Design review of a minibinder against yeast SWR1-complex protein 7

The binder covered a long, mostly helical surface of SWR1-complex protein 7 from Saccharomyces cerevisiae. This surface took in part of the target's N-terminal helix and ran along its C-terminal stretch, where leucines lie among charged side chains.

Target sequence: MDCPSNVVLLLLQLVLQRQQTLAHRDKSVDLQTLLKDPVIDNDVLVEFKTHKLVQLYGPQYCRDISLRGLKTMVTDIFANGIPKNAQSSGNDQPVTVVDLANYYYMQRINELQNTELPQLKEALLTRLEHMI

Starting binder sequence: SEELLAQKKEYAKEDPTLKAFYEFQKRSGKSSEEELKELVELKKKRYDAFKEISGLIKFHDKYLN

Predicted starting complex, target first:
């Protein structure tokens, strides 16, 4: 809920990669089913907790998160869903981890492109003007 | 997207000039250490932002197309 968008996006990336690995290793498992209801296991937990983005920029509860806590976090992300106007398909389709990852990707790209990079450039130009 | 490529291209042109300006200000003593530190911090933040964009584009191409 209150987690930075880049940390949420990282989690979704790791979850997506894990589901693809699980479906590749076990042909009886349907990837499309996993994308709608992903398996959150210790491998996802370890990769998330040890990731530099989480260690450097993540909130404290992410750095100390348990497997149960991580499952709850993923459940909350799915429950919040995607705004109706951002869905690529109709309202009848279940949300997948790919849909969520794409949504947060677009949000983070927009933040960098339209807010963060322009603000950094303006701050730099202002600093240079004062250093004449 | 095309907007981000334009911003990255502009950044690449600016970076060598900014480095030369920093070295000149440092050598000449015209700027305080605090002013130089702030410039380095802004330069690092911009680099980190473009590095993040590159990683996001690679992820999108591989997994989200």
């Amino acid at each position: 809920m209150d987690c930075p968008s880049n940390v949420v996006l990282l989690l979704l990336q790791l979850v997506l990669q894990r589901q693809q690995t699980l479906a590749h290793r076990d042909k009886s498992v349907d990837l499309q089913t996993l994308l709608k209801d992903p398996v959150i296991d210790n491998d996802v937990l370890v990769e998330f907790k040890t990731h530099k983005l989480v260690q450097l920029y993540g909130p404290q509860y992410c750095r100390d998160i348990s497997l149960r806590g991580l499952k709850t976090m993923v459940t909350d992300i799915f429950a919040n869903g995607i705004p109706k106007n951002a869905q690529s398909s109709g309202n009848d389709q279940p949300v997948t981890v790919v849909d969520l990852a794409n949504y947060y990707y677009m949000q983070r790209i927009n933040e960098l492109q339209n807010t963060e990079l322009p603000q950094l450039k303006e701050a730099l130009l202002t600093r240079l003007e004062h250093m004449i | 997207s095309e907007e981000l490529l334009a911003q990255k291209k502009e950044y690449a042109k600016e970076d060598p000039t900014l480095k030369a300006f920093y070295e000149f200000q440092k050598r000449s003593g015209k700027s305080s250490e605090e002013e130089l530190k702030e410039l380095v911090e802004l330069k690092k933040k911009r680099y980190d932002a473009f590095k993040e964009i590159s990683g996001l584009i690679k992820f999108h191409d591989k997994y989200l197309n």

Every structure and every effect on binding described here came from computation, and none from an experiment.

The 65-residue binder made most of its contacts through helix 3. Its L42 lay against target A123, L124 and R127, its L56 sat among target L9, Y105, R108 and I109, and its E38 and E52 formed salt bridges with target R127 and R108, respectively. Helix 1 reached the middle of the site, and helix 2 met the target's C-terminal end. Each variant was made from the best design so far and compared with it.

After Q25->V in helix 2, the predicted affinity for the target was about the same. The glutamine had only grazed target M131, whereas valine settled against both L128 and M131. That nonpolar match brought no clear gain alone, and the starting design stayed.

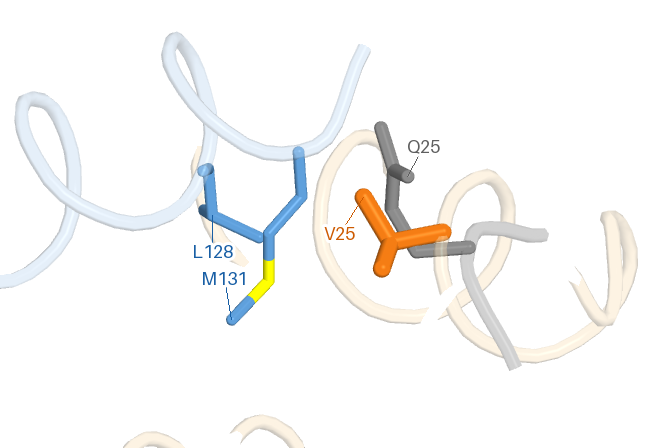
Q25->V near target L128 and M131, with the old side chain in gray, the new one in orange and target residues in blue. These views use one predicted model apiece and draw its polar contacts as dashes; only those that persist from model to model count as bonds in the text.

With L56->I introduced in helix 3, the computed affinity fell sharply. Leucine had fitted among target L9, Y105, R108 and I109, but the isoleucine variant could not be placed reliably on the target. As the two side chains are equal in size, the pocket probably selected for shape, and branching next to the backbone may have suited it poorly.

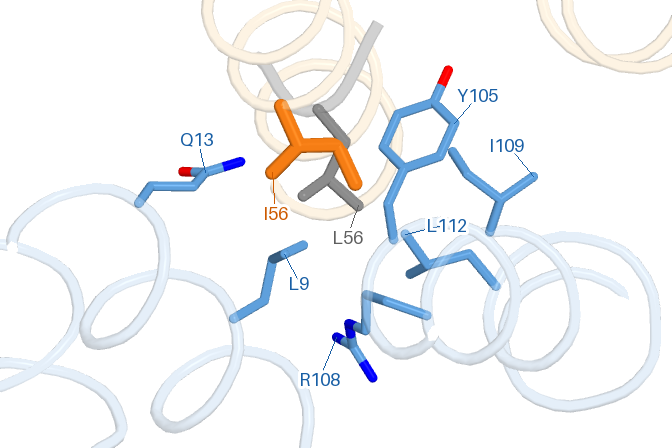
L56->I amid target L9, Y105, R108 and I109.

F50->K + H60->N, both in helix 3, amounted to a neutral change for predicted binding and was not kept. Lysine preserved the phenylalanine's contact with target L117, and asparagine preserved the histidine's with target Y105. Neither contact appeared to require an aromatic ring.

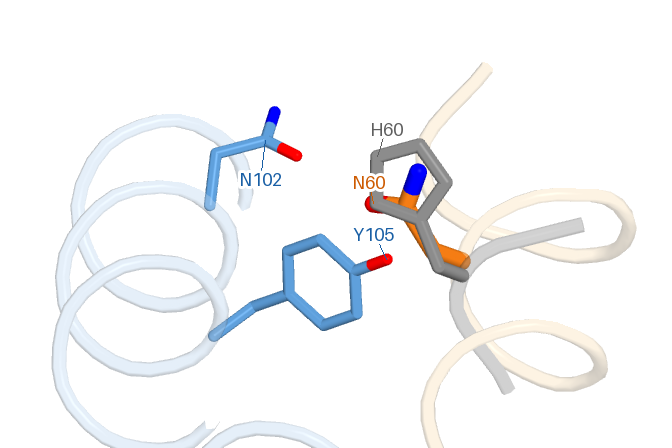
H60->N beside target N102 and Y105.

After S1->M + F50->E, the modelled affinity was far lower. The N-terminal serine had brushed target Q113 and the phenylalanine had rested on target L117, but this variant gave no dependable complex. Since lysine had been tolerated at position 50, the negative charge was a likelier problem than loss of the ring, although the methionine could also have been responsible.

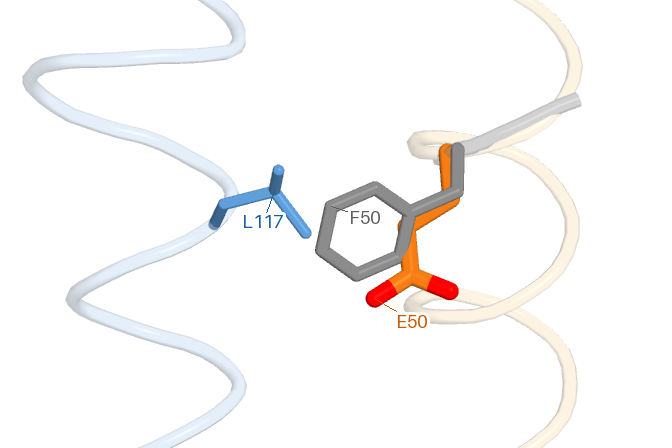
F50->E next to target L117.

With F21->M + Q25->V introduced in helix 2, the predicted affinity rose, and this became the best design so far. The phenylalanine had touched target L128 and M131. Methionine kept L128 and reached target E129 and I132, while valine covered L128 and M131. Valine alone had been neutral, so the flexible methionine seemed to make the difference, either by itself or by sharing the patch with valine. Binder L18 also gained contact with target L125.

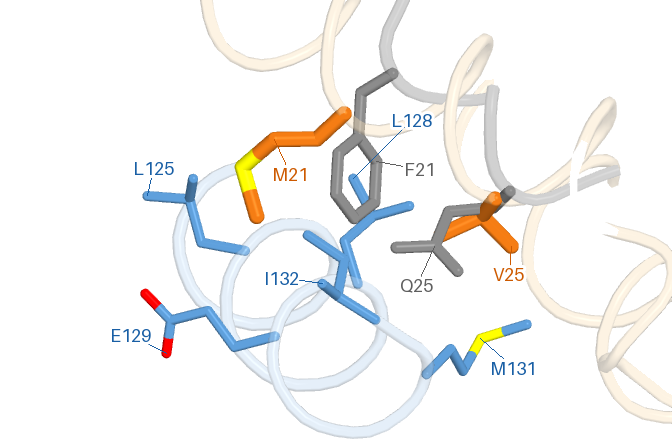
F21->M + Q25->V facing target L125, L128, E129, M131 and I132.

K43->F + F50->N in helix 3 counted as neutral for computed binding and was set aside. Phenylalanine took over the lysine's contact with target L124, and asparagine stayed against target L117. One position gained nonpolar surface as the other lost it, so the effects may have been small or may have cancelled.

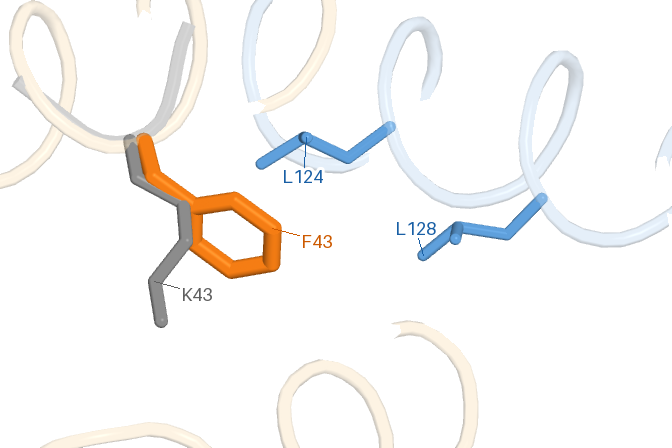
K43->F near target L124 and L128.

After K19->Q + S31->A + K43->F + F50->N, the expected affinity was slightly higher, and all four mutations were carried forward. Binder positions 43 and 50 again met target L124 and L117. Position 19 in helix 2 had no lasting target contact before or after, and position 31 in a loop only skimmed target M131 in either form. The contacts did not explain the edge over the previous variant.

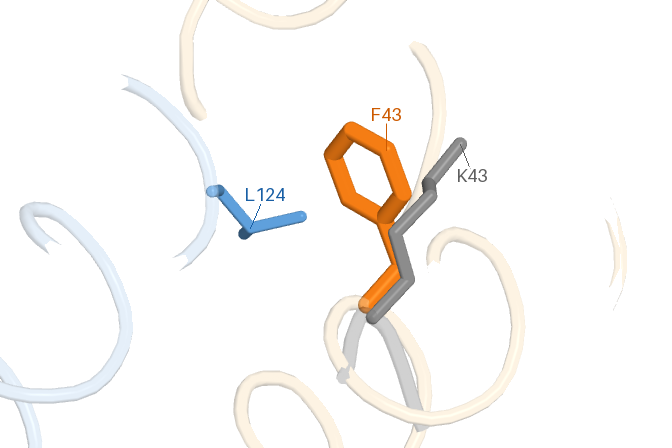
K43->F alongside target L124.

With E14->D introduced in a binder loop, the predicted affinity held steady. The mutation shortened the side chain and kept its charge, and neither form engaged the target consistently. Glutamate was retained.

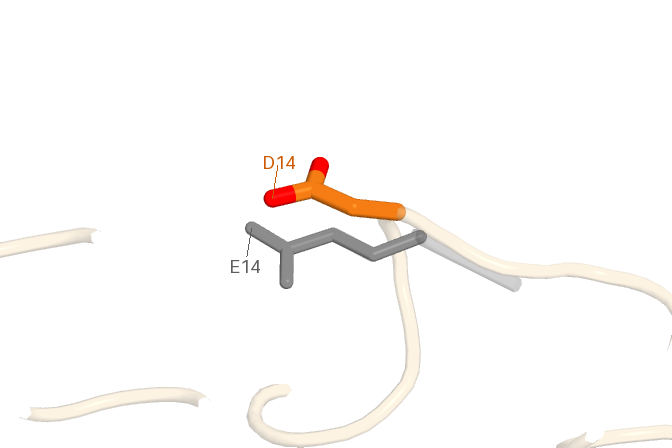
E14->D, with no target residue close enough to show.

M21->Y was a neutral mutation for modelled binding. Tyrosine kept the methionine's contacts with target L128, E129 and I132 and also lay against L125, while binder L39 lost target R127. The patch seemed to have room for a ring without rewarding it, and methionine stayed.

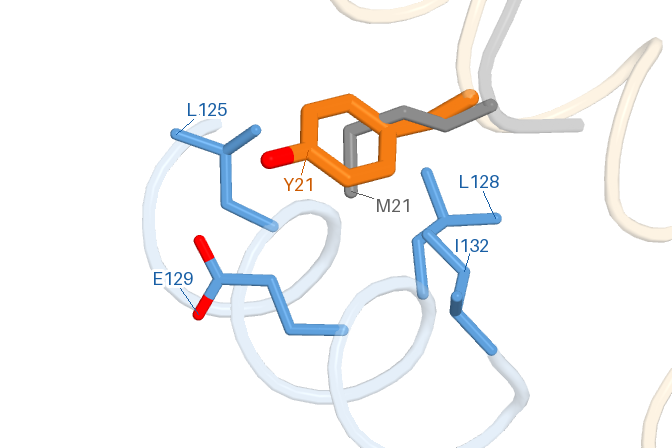
M21->Y among target L125, L128, E129 and I132.

After F24->Y in helix 2, the computed affinity was about the same, and the mutation was not adopted. Either ring leaned on target I132, so the added hydroxyl probably mattered little. A new hydrogen bond from binder K30 to the backbone of that isoleucine brought no evident benefit.

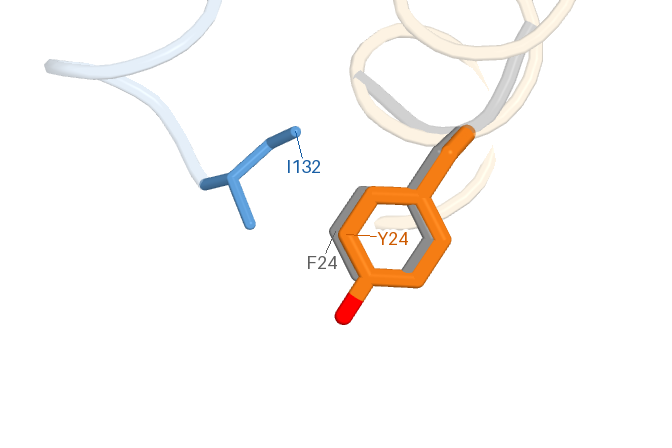
F24->Y beside target I132.

With E35->M introduced in helix 3, the predicted affinity hardly moved, and glutamate remained. Both side chains contacted target M131. The glutamate's methylene groups may already have supplied what nonpolar contact was useful there.

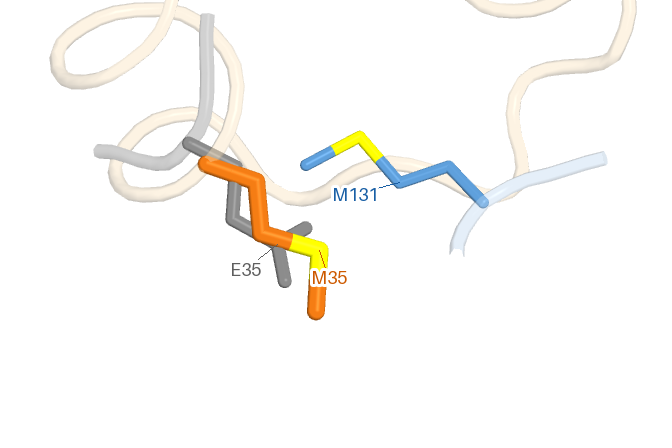
E35->M next to target M131.

H60->Y was probably a downgrade to predicted binding and was not kept. Tyrosine stayed against target Y105 but lost the histidine's hydrogen bond to target N102, and the salt bridge from binder E38 to target R127 also disappeared. Given the earlier tolerance of asparagine, a compact polar side chain may have suited this position better than a larger ring.

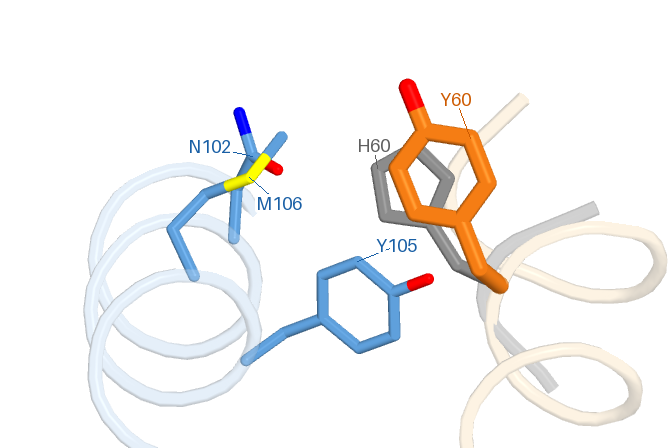
H60->Y near target N102, Y105 and M106.

After I57->Q in helix 3, the modelled affinity was slightly higher, making this the best design so far. Both residues made only glancing contact with target Y105 and I109, so the contacts offered no explanation. Glutamine generally favors a helix more than isoleucine does, and its polarity may have suited the rim of the interface.

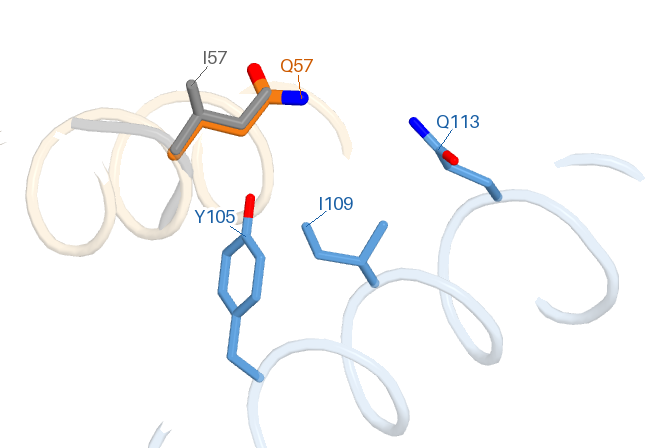
I57->Q near target Y105, I109 and Q113.

With F24->K + L42->I introduced, the computed affinity fell slightly. Lysine gave up the ring's contact with target I132, and binder M21 also lost target E129 and I132. In helix 3, isoleucine kept the leucine's contacts with target A123, L124 and R127 and added L120. Uncovering the target's C-terminus was a plausible cause, but neither mutation was tested alone.

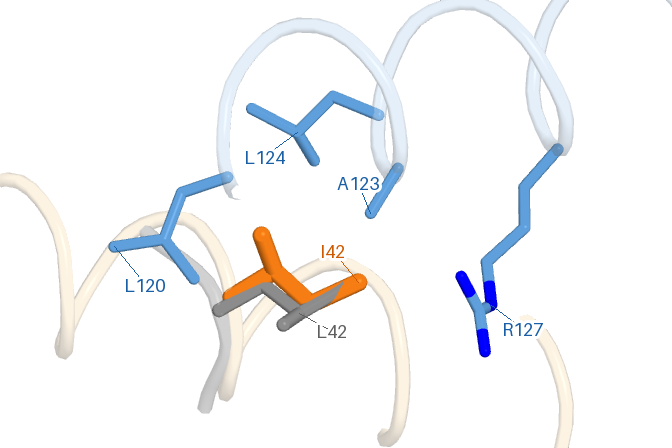
L42->I among target L120, A123, L124 and R127.

F43->V + Q57->D + F59->T + H60->Y was a large downgrade to predicted binding, with no trustworthy bound arrangement. Beforehand, binder F43 had met target L124, F59 had covered target Q13 and Q17, H60 had hydrogen-bonded to target N102, and Q57 had sat at the rim. Valine, aspartate and threonine are all relatively poor helix formers, so helix 3 may have lost stability as well as contacts. No single mutation could be blamed.

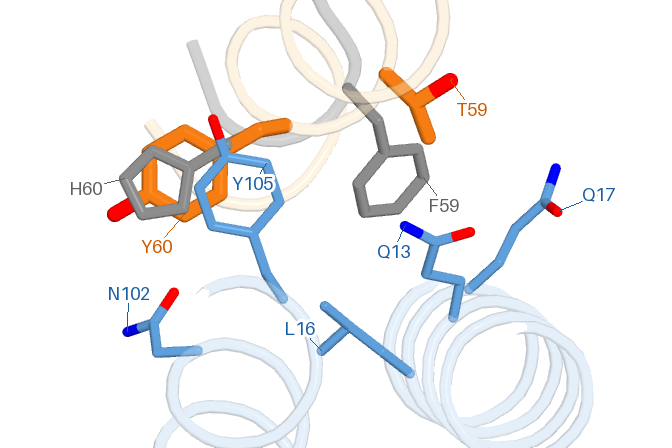
H60->Y and F59->T facing target Q13, L16, Q17, N102 and Y105.

After L42->F + Q57->L, the expected affinity was far lower, and the binder's position on the target was uncertain. Binder L42 had nestled against target A123, L124 and R127, while Q57 had scarcely reached target Y105 and I109. The variant with isoleucine at position 42 had lost little, which suggested that phenylalanine was too bulky, though an effect of leucine at position 57 could not be excluded.

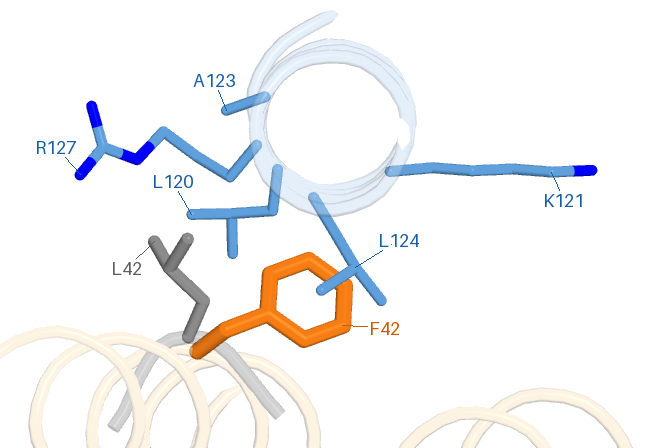
L42->F amid target L120, K121, A123, L124 and R127.

With R46->I + H60->L introduced in helix 3, the predicted affinity fell. Isoleucine extended the arginine's contact with target L117 to L120 and K121. Leucine lay against target N102, Y105 and M106 but could not make the histidine's hydrogen bond, and binder L42 lost target R127. The added nonpolar contact apparently did not repay what was lost, although the two mutations were not separated.

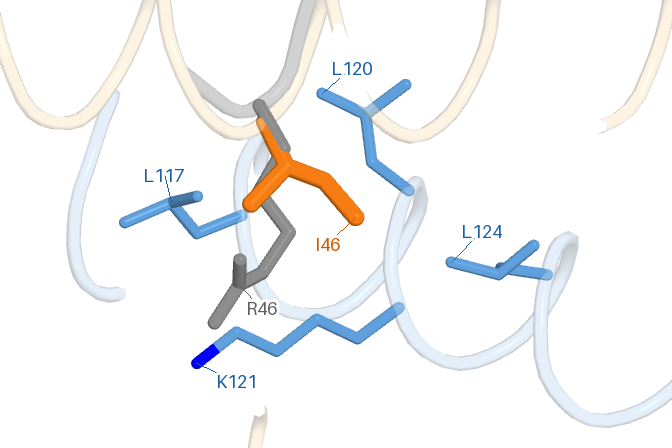
R46->I beside target L117, L120, K121 and L124.

V25->I + E35->D + L56->A + H60->R was a severe downgrade to computed binding. Isoleucine added target I132 to the valine's contacts, and aspartate stayed on target M131. Alanine, however, kept only target Y105 of the leucine's partners, and arginine lost the hydrogen bond to target N102. The emptied pocket was a likely contributor, given its sensitivity to L56->I, but the four mutations came together.

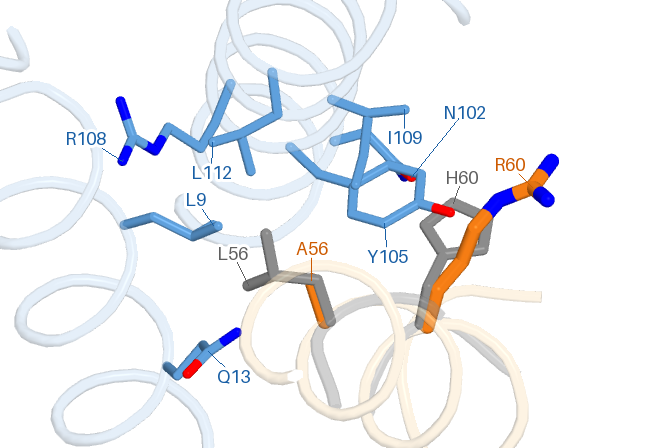
L56->A and H60->R near target L9, N102, Y105, R108 and I109.

The best design overall carried K19->Q + F21->M + Q25->V + S31->A + K43->F + F50->N + I57->Q. Its predicted binding was far better than that of the starting design, and its interface was modelled with moderate confidence.

Final binder sequence: SEELLAQKKEYAKEDPTLQAMYEFVKRSGKASEEELKELVELFKKRYDANKEISGLQKFHDKYLN

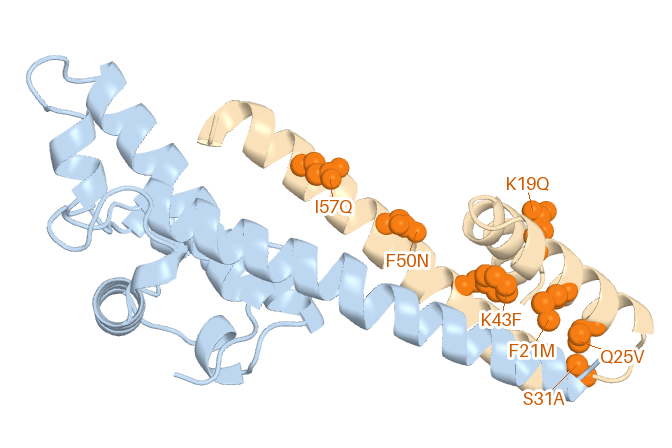
The whole final complex, with the target in pale blue, the binder in pale orange and side chains that differ from the start as orange spheres.

The predictions favored a long helix with closely fitting nonpolar side chains. The clearest case was leucine at binder position 56, among target L9, Y105, R108 and I109. Leucine at 42 against target A123, L124 and R127 had less direct support, as did a compact polar residue at 60 near target N102. In helix 2, they favored methionine or tyrosine at 21 together with valine at 25, and perhaps an aromatic ring at 24, to cover target L128, M131 and I132. The best design also paired binder D15, E38 and E52 with target K121, R127 and R108, and laid binder F59, Y63 and L64 against the target's N-terminal helix, although none of these was tested alone.

Binder positions 14, 35, 43 and 50 tolerated some variation, and glutamine was slightly preferred to isoleucine at 57. The predictions argued against isoleucine at 56 and probably against tyrosine at 60. On the weaker evidence of combined mutations, they also discouraged alanine at 56, phenylalanine at 42, glutamate at 50, several poor helix formers in helix 3, and trading the polar residues at 46 and 60 for extra nonpolar contact.